The target is the gamma-butyrobetaine hydroxylase-like N-terminal domain-containing protein from Ignavibacteria.

Target sequence: MKPTKITTSRNQQMEIKWEDNSVSGISFETLRKYCPCATCDEEREKQTDTYIPLFMLDQVSLDSIVPVGNYGITLTWKDGHSTGIYEYPYLLNLTEKWL

Starting minibinder: GPATGAELDEMTRNVEAEIKQLMAQTGLEDPELKRKYRAALMEAALHAGSPEWFERTKRILENRAAKNPKLAKVLEKVGKSPKFQALAEAVRQQ

Structure prediction before any mutation:
């Protein structure tokens, strides 16, 4: 299932309209916390369930959203971090799990 | 000149499809591990223009491959893939 529209809101959330006309929301903080890039994934594997990341504002401030192929998006954050690829099934799962 | 956005998009789709086929051929059954490894392989291609980022991602792929022969087989085949090499080169020329 693929998005038809992606927007950002005033309260640092991404809103996604899917091809079945459903709408999902997800915070920038959650997107950054679960960045799928190999480096972020490796770092999460080192953490315990009690670890709570403290993000500086620019780490959760979105700079750009760029589609990748027909299967995902790449995000760039104001701190200069380039993400891996949020594949659409992964992105959808995040929106469902972390409302 | 450098590849257009539309050309990169098509090359990216072709590489992603090839990696999915290679992953399916391994018999690896953990869907989360398959997703993570495929994503990391695509990340390596799409950041080939940043040597620091490329080498970091390559190191992580190699470390995981050292622990899992099925992943090692995928990494070997992707490293020899003309489609993967062409995408990485197109990205480096951006």
């Amino acid at each position: 299932m693929k998005p038809t529209k992606i927007t950002t809101s005033r309260n640092q959330q991404m809103e996604i309209k899917w091809e079945d006309n459903s709408v999902s929301g997800i915070s920038f903080e959650t997107l950054r916390k679960y960045c799928p890039c190999a480096t972020c994934d490796e770092e999460r594997e080192k953490q315990t369930d009690t670890y709570i990341p403290l993000f500086m504002l620019d780490q959760v401030s979105l700079d750009s959203i760029v589609p990748v192929g027909n299967y995902g998006i790449t995000l760039t954050w104001k701190d200069g971090h380039s993400t891996g690829i949020y594949e659409y099934p992964y992105l959808l799962n995040l929106t469902e799990k972390w409302l | 000149g450098p590849a257009t956005g539309a050309e990169l998009d098509e090359m990216t789709r072709n590489v992603e499809a090839e990696i999915k086929q290679l992953m399916a051929q391994t018999g690896l059954e953990d869907p989360e591990l398959k997703r993570k490894y495929r994503a990391a392989l695509m990340e390596a291609a799409l950041h080939a223009g940043s040597p620091e980022w490329f080498e970091r991602t390559k190191r992580i792929l190699e470390n995981r491959a050292a622990k899992n022969p099925k992943l090692a087989k995928v990494l070997e085949k992707v490293g020899k893939s003309p489609k993967f090499q062409a995408l990485a080169e197109a990205v480096r020329q951006q």

All structures and outcomes described here are computed predictions, and none is an experimental measurement.

## Variant 1

What does Arg56→His in helix 3 do to the starting binder?

Result: The change is expected to reduce affinity. Arg56 rests against target Thr39, which the shorter histidine may not reach. The variant cannot be placed reliably on the target, and the starting design remains the incumbent.

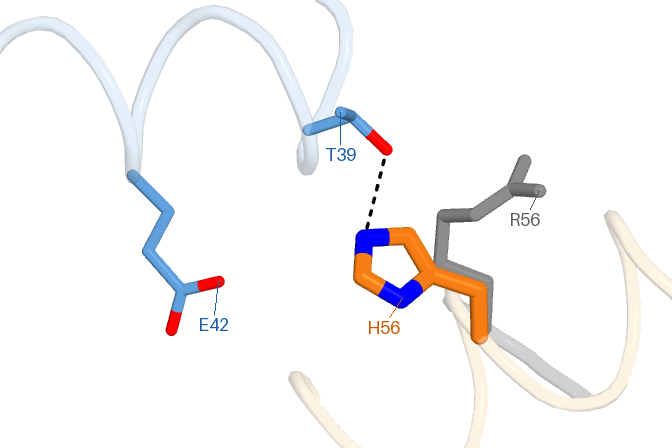
Arg56→His near target Thr39 and Glu42, with the old side chain gray, the new one orange and target residues blue. Throughout, dashed lines are the polar contacts of just the one model drawn; a bond that most other predictions lack is treated as absent in the text.

## Variant 2

How do Arg38→His in helix 2 and Arg64→Tyr in helix 3 fare together?

Result: The calculation disfavors the pair. Arg38 forms a salt bridge with target Glu87, and Arg64 with target Asp41 and Glu45. Losing positive charge opposite these acids probably hurts, but no dependable binding mode emerges, and neither change can be blamed alone.

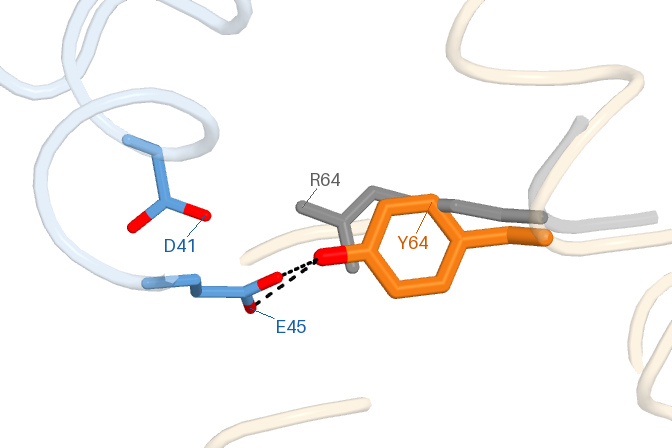
Arg64→Tyr beside target Asp41 and Glu45.

## Variant 3

What follows from Arg35→Ala in helix 2 combined with Arg64→Glu?

Result: Affinity is expected to fall sharply. Arg35 has no persistent partner, whereas Arg64 pairs with target Asp41 and Glu45. Those acids would plausibly repel a glutamate, although the variant's placement is uncertain and the alanine may also contribute.

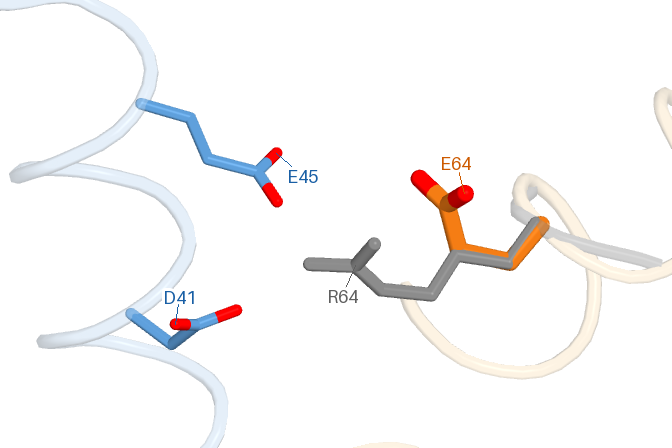
Arg64→Glu overlaid on the incumbent's pose, with target Asp41 and Glu45.

## Variant 4

What happens with Gly5→Lys in helix 1?

Result: The calculation strongly favors it, and this variant becomes the incumbent. Gly5 makes no lasting contact. Lys5 just grazes target Pro67, while binder Thr12 gains packing against target Gly69. These modest contacts hardly explain so large a gain. Lysine may also steady the helix, since it adopts helical geometry more readily than glycine.

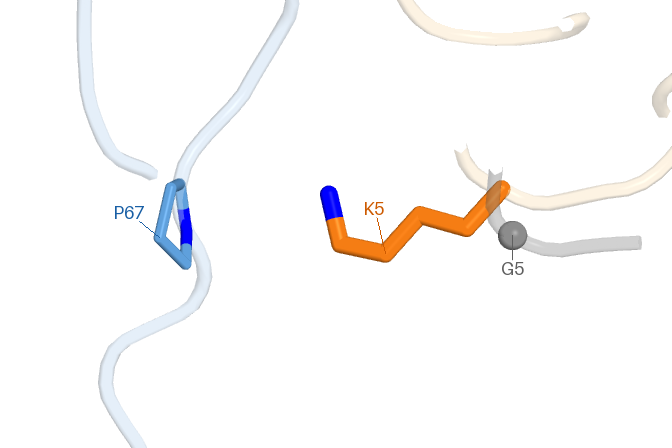
Gly5→Lys next to target Pro67.

## Variant 5

With Lys5 in place, what do Trp53→Tyr and Arg64→Tyr do in helix 3?

Result: Together they are expected to reduce affinity. Trp53 lies against target Ser82 and Thr83, while Tyr53 instead hydrogen-bonds to the Ser82 backbone. Tyr64 gives up the salt bridges to target Asp41 and Glu45 and finds no stable partner. The new hydrogen bond apparently cannot repay these losses.

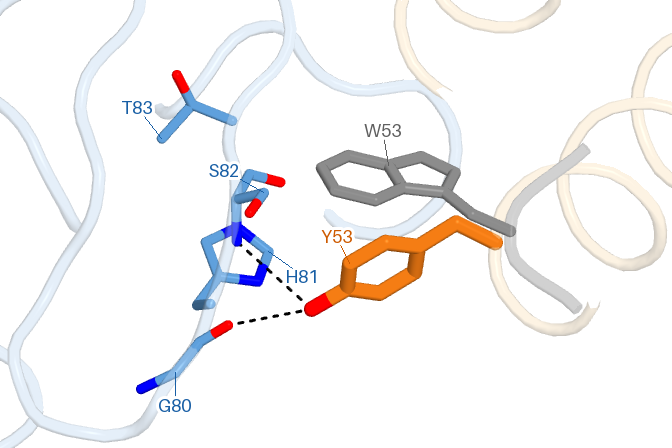
Trp53→Tyr with target Gly80, His81, Ser82 and Thr83.

## Variant 6

How does the binder respond to Arg13→Asn in helix 1?

Result: The change is expected to enhance affinity and joins Lys5 in the incumbent. Arg13 leans on target Gly69. Asn13 fits against both Gly69 and Asn70 and hydrogen-bonds to the Asn70 backbone, although binder Thr12 loses its Gly69 contact. A short amide seems to suit this loop better than a long, flexible side chain.

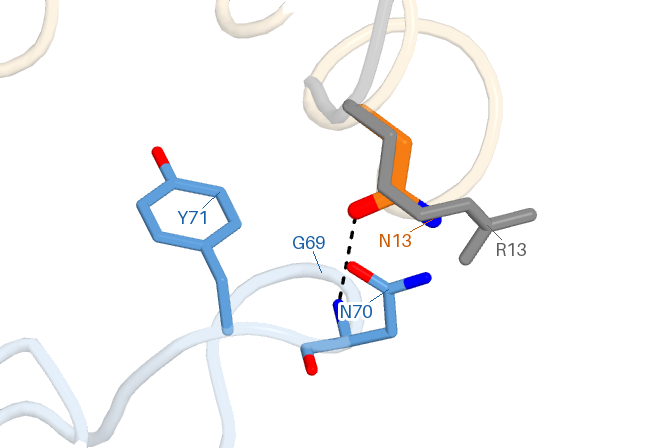
Arg13→Asn alongside target Gly69, Asn70 and Tyr71.

## Variant 7

What is the effect of Glu43→Met in helix 2?

Result: This variant is heavily disfavored by the calculation. Glu43 sits against target Cys37 and hydrogen-bonds to the backbone of target Ala38. Methionine has similar reach but is a poor hydrogen-bond acceptor, which may explain why no convincing complex is predicted.

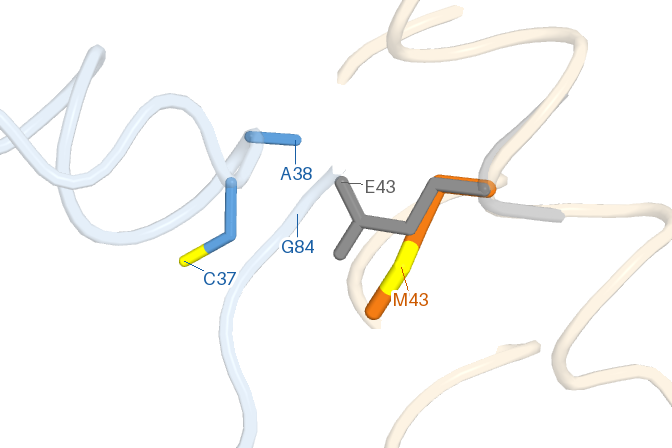
Glu43→Met superimposed on the incumbent's pose, with target Cys37, Ala38 and Gly84.

## Variant 8

Where does Arg59→Phe in helix 3 leave the design?

Result: Predicted affinity is essentially unchanged, so the incumbent stays. Neither side chain engages the target consistently. Binder Arg64 picks up a salt bridge to target Glu42, without evident benefit.

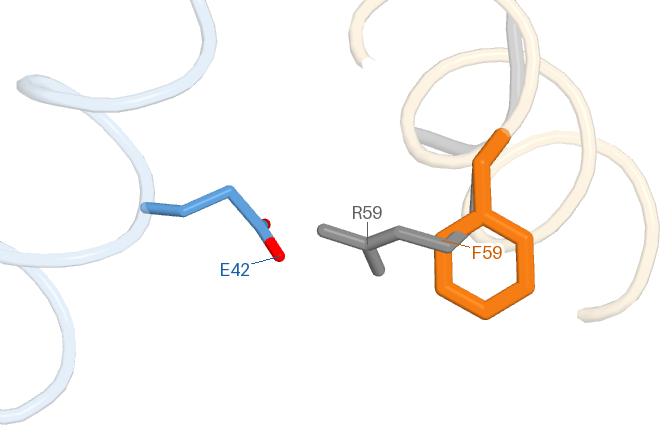
Arg59→Phe shown with target Glu42.

## Variant 9

What comes of Lys36→Asn in helix 2?

Result: A large reduction in affinity is expected. Lys36 lies along target Asp41 and forms salt bridges with it and Glu45. Asparagine is shorter and neutral, so it presumably cannot serve this acidic patch. The variant has no trustworthy docked arrangement.

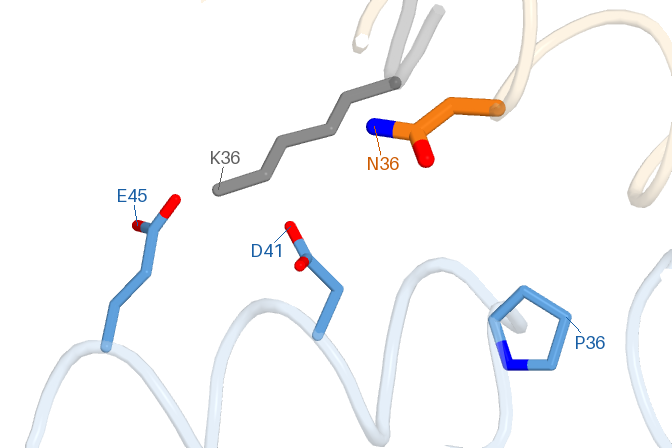
Lys36→Asn laid onto the incumbent's pose, with target Pro36, Asp41 and Glu45.

## Variant 10

How does Arg59→Tyr compare with the incumbent?

Result: The calculation has no real preference, and Arg59 stays. Like phenylalanine, tyrosine finds no regular partner, while binder Arg64 again gains a bridge to target Glu42. Position 59 appears to contribute little in this setting.

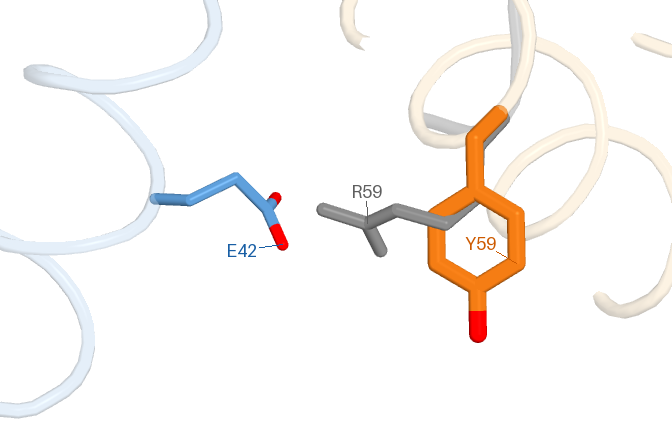
Arg59→Tyr shown with target Glu42.

## Variant 11

What does Glu43→Asn do?

Result: It is expected to reduce affinity greatly. Asn43 only brushes target Thr83 and Gly84, losing glutamate's packing against Cys37 and its bond to the Ala38 backbone. Binder Arg56 also loses a hydrogen bond to target Thr39, though binder Met42 gains contact with target Ile85. Polarity alone seems insufficient, so glutamate's length or charge probably matters.

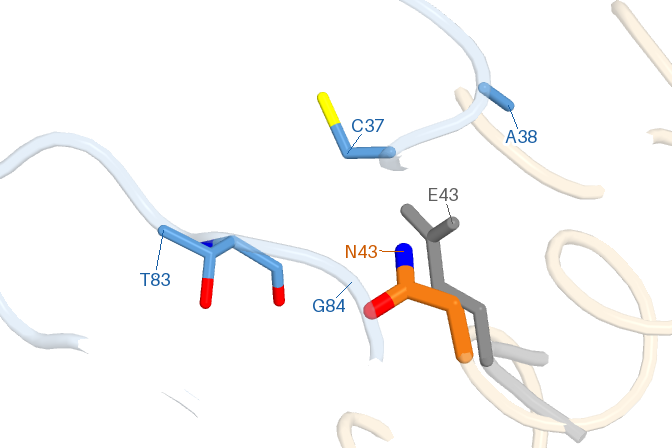
Glu43→Asn among target Cys37, Ala38, Thr83 and Gly84.

## Variant 12

How does Lys36→His fare?

Result: The calculation strongly disfavors it. As with asparagine, the binder's placement becomes uncertain. Histidine is shorter than lysine and mostly uncharged at neutral pH, which again suggests that target Asp41 and Glu45 need a positive charge within reach.

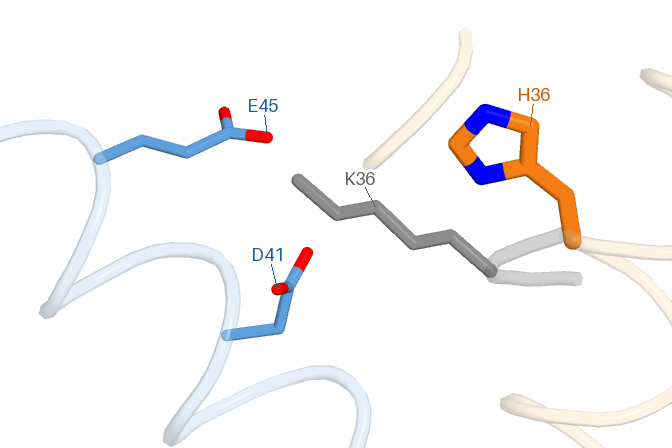
Lys36→His overlaid on the incumbent's pose, with target Asp41 and Glu45.

## Variant 13

What happens when Arg59→Asp accompanies Arg64→Lys?

Result: Expected affinity stays about level, and the incumbent is kept. Position 59 remains without a steady partner. Lys64 bridges to target Glu42 and Glu45, where arginine pairs with Asp41 and Glu45. Keeping a positive charge here may matter more than exactly which acids it meets.

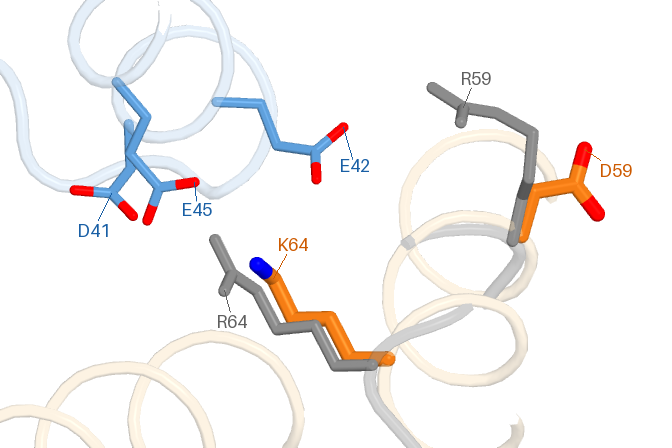
Arg64→Lys and Arg59→Asp with target Asp41, Glu42 and Glu45.

## Variant 14

What do Glu16→His in helix 1 and Trp53→Leu in helix 3 do together?

Result: The pair is favored by the calculation, and both enter the incumbent. Glu16 packs against target Tyr71 but sits close to the like-charged target Glu87. His16 keeps the packing and hydrogen-bonds to Glu87, plausibly turning repulsion into attraction.

Leu53 contacts target Thr83 where tryptophan meets Ser82, and binder Glu43 and His47 also settle against Thr83. Meanwhile, binder Lys5 loses a hydrogen bond to the target Pro67 backbone, and binder Asp9 loses its packing and backbone hydrogen bond at target Gly69. Neither change is tested alone, so the credit cannot be divided.

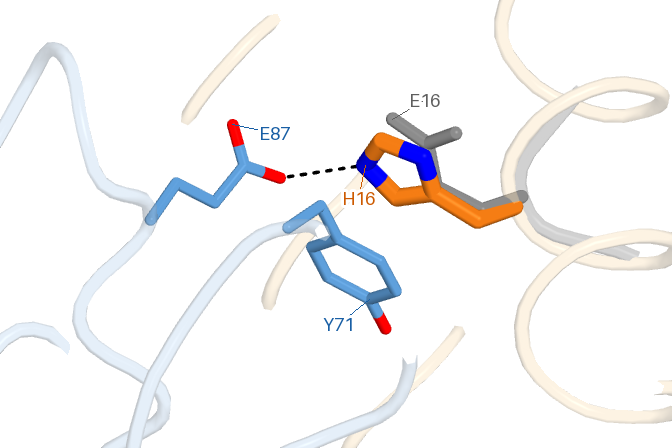
Glu16→His beside target Tyr71 and Glu87.

## Variant 15

What is the effect of Leu46→Lys in helix 2?

Result: Reduced affinity is expected. Leu46 lightly touches the hydrophobic target residues Val68 and Ile85. Lys46 instead skims target Thr74, Ser82 and Thr83, and binder Glu43 loses its Thr83 contact. A charge with no acidic partner is probably a poor trade for even light nonpolar contact.

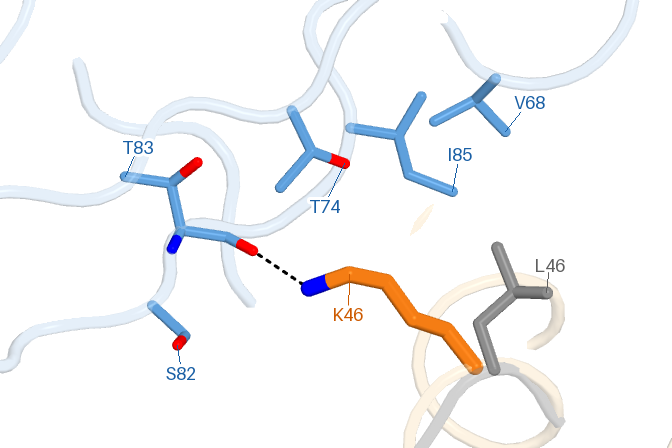
Leu46→Lys among target Val68, Thr74, Ser82, Thr83 and Ile85.

## Variant 16

How do Asp9→Tyr and His16→Leu in helix 1 perform?

Result: The calculation disfavors them by a wide margin. Tyr9 packs against target Gly69 and Asn70, where aspartate only grazes Gly69, and binder Thr12 gains contact with target Val68. Leu16 still meets target Tyr71 but cannot hydrogen-bond to Glu87. That loss may outweigh the added packing, although the bulky Tyr9 could also be responsible.

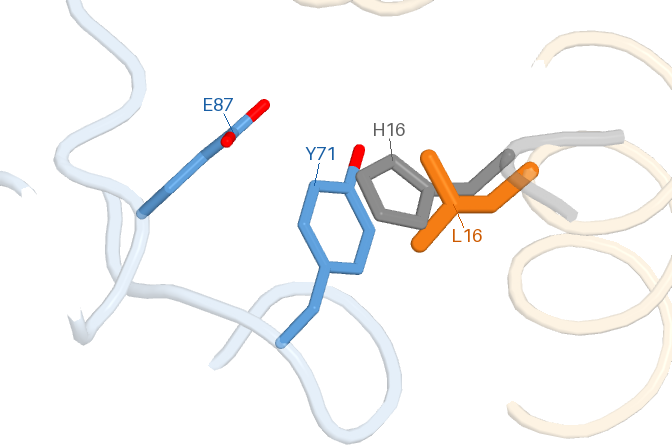
His16→Leu beside target Tyr71 and Glu87.

## Variant 17

What follows from Ala40→Met in helix 2?

Result: Predicted affinity hardly moves, so Ala40 is retained. Alanine just reaches target Ala38, while methionine packs against Ala38 and Asp41. Binder Met42 and Thr57 also gain contacts with target Tyr71 and Ala38, respectively. The contacts do not explain why this extra packing brings no advantage.

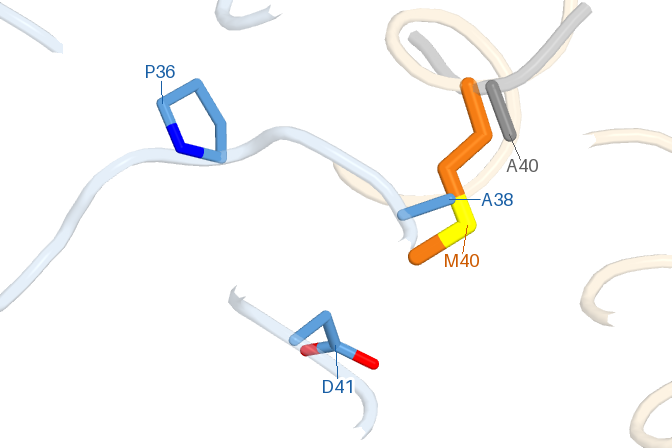
Ala40→Met near target Pro36, Ala38 and Asp41.

## Variant 18

How does the binder respond to Glu43→Arg?

Result: The change is expected to reduce affinity substantially. Arg43 still lies against target Cys37 but loses the Thr83 contact and the hydrogen bond to the Ala38 backbone, while binder His16 gains packing against target Glu87. Arginine's side chain cannot accept a bond from a backbone NH, so it probably fails at the same task as methionine and asparagine.

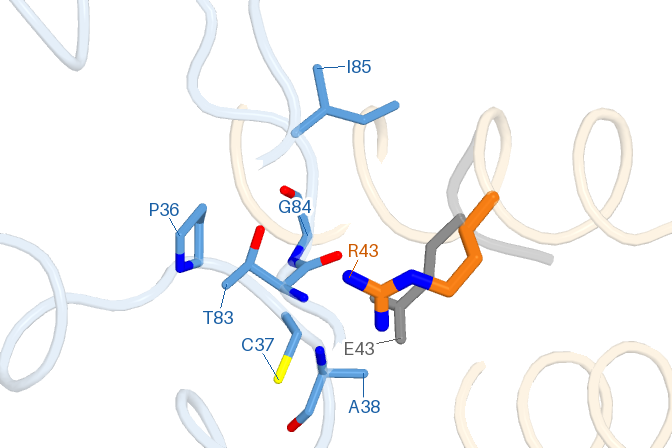
Glu43→Arg with target residues including Cys37, Ala38 and Thr83.

## The best design

Variant 14 ranks highest and is strongly favored over the start by the calculation. It carries Gly5→Lys, Arg13→Asn, Glu16→His and Trp53→Leu, and its interface is predicted with confidence.

Final sequence: GPATKAELDEMTNNVHAEIKQLMAQTGLEDPELKRKYRAALMEAALHAGSPELFERTKRILENRAAKNPKLAKVLEKVGKSPKFQALAEAVRQQ

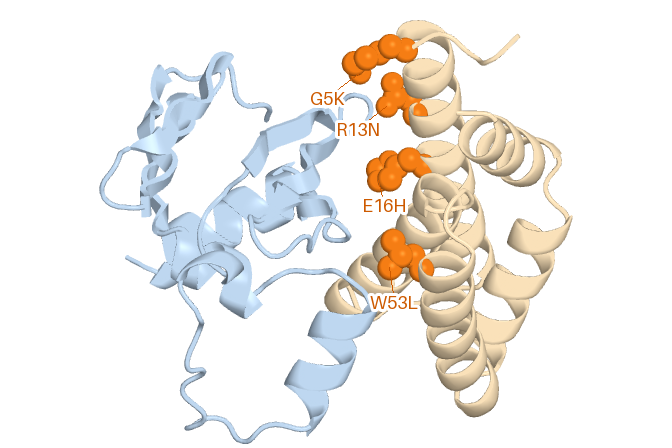
The whole final complex, with the target pale blue, the binder pale orange and side chains that differ from the start as orange spheres.

## What this target wants

The predictions favor long, positive side chains facing the acidic target helix that bears Asp41, Glu42 and Glu45. Binder Lys36 is the clearest case. Position 64 appears to accept arginine or lysine, although it is only varied alongside other changes. Equally important is binder Glu43, which bonds to the target Ala38 backbone: methionine, asparagine and arginine are all strongly disfavored there.

Around target Gly69 to Tyr71 and Glu87, the calculation prefers polar partners. Binder Asn13 bonds to the loop backbone, while His16 and Arg38 engage Glu87, with the caveat that His16 is favored only as a pair with Leu53. Elsewhere on the binder, lysine is much preferred to glycine at 5, leucine is preferred to lysine at 46, and arginine to histidine at 56, opposite target Thr39.

Binder positions 40 and 59 tolerate the changes tried, even though Arg59 bridges to target Glu42 in the final model. The predictions argue against removing or reversing the positive charges at 36 and 64, putting lysine at 46, or giving up a well-placed hydrogen bond for more packing.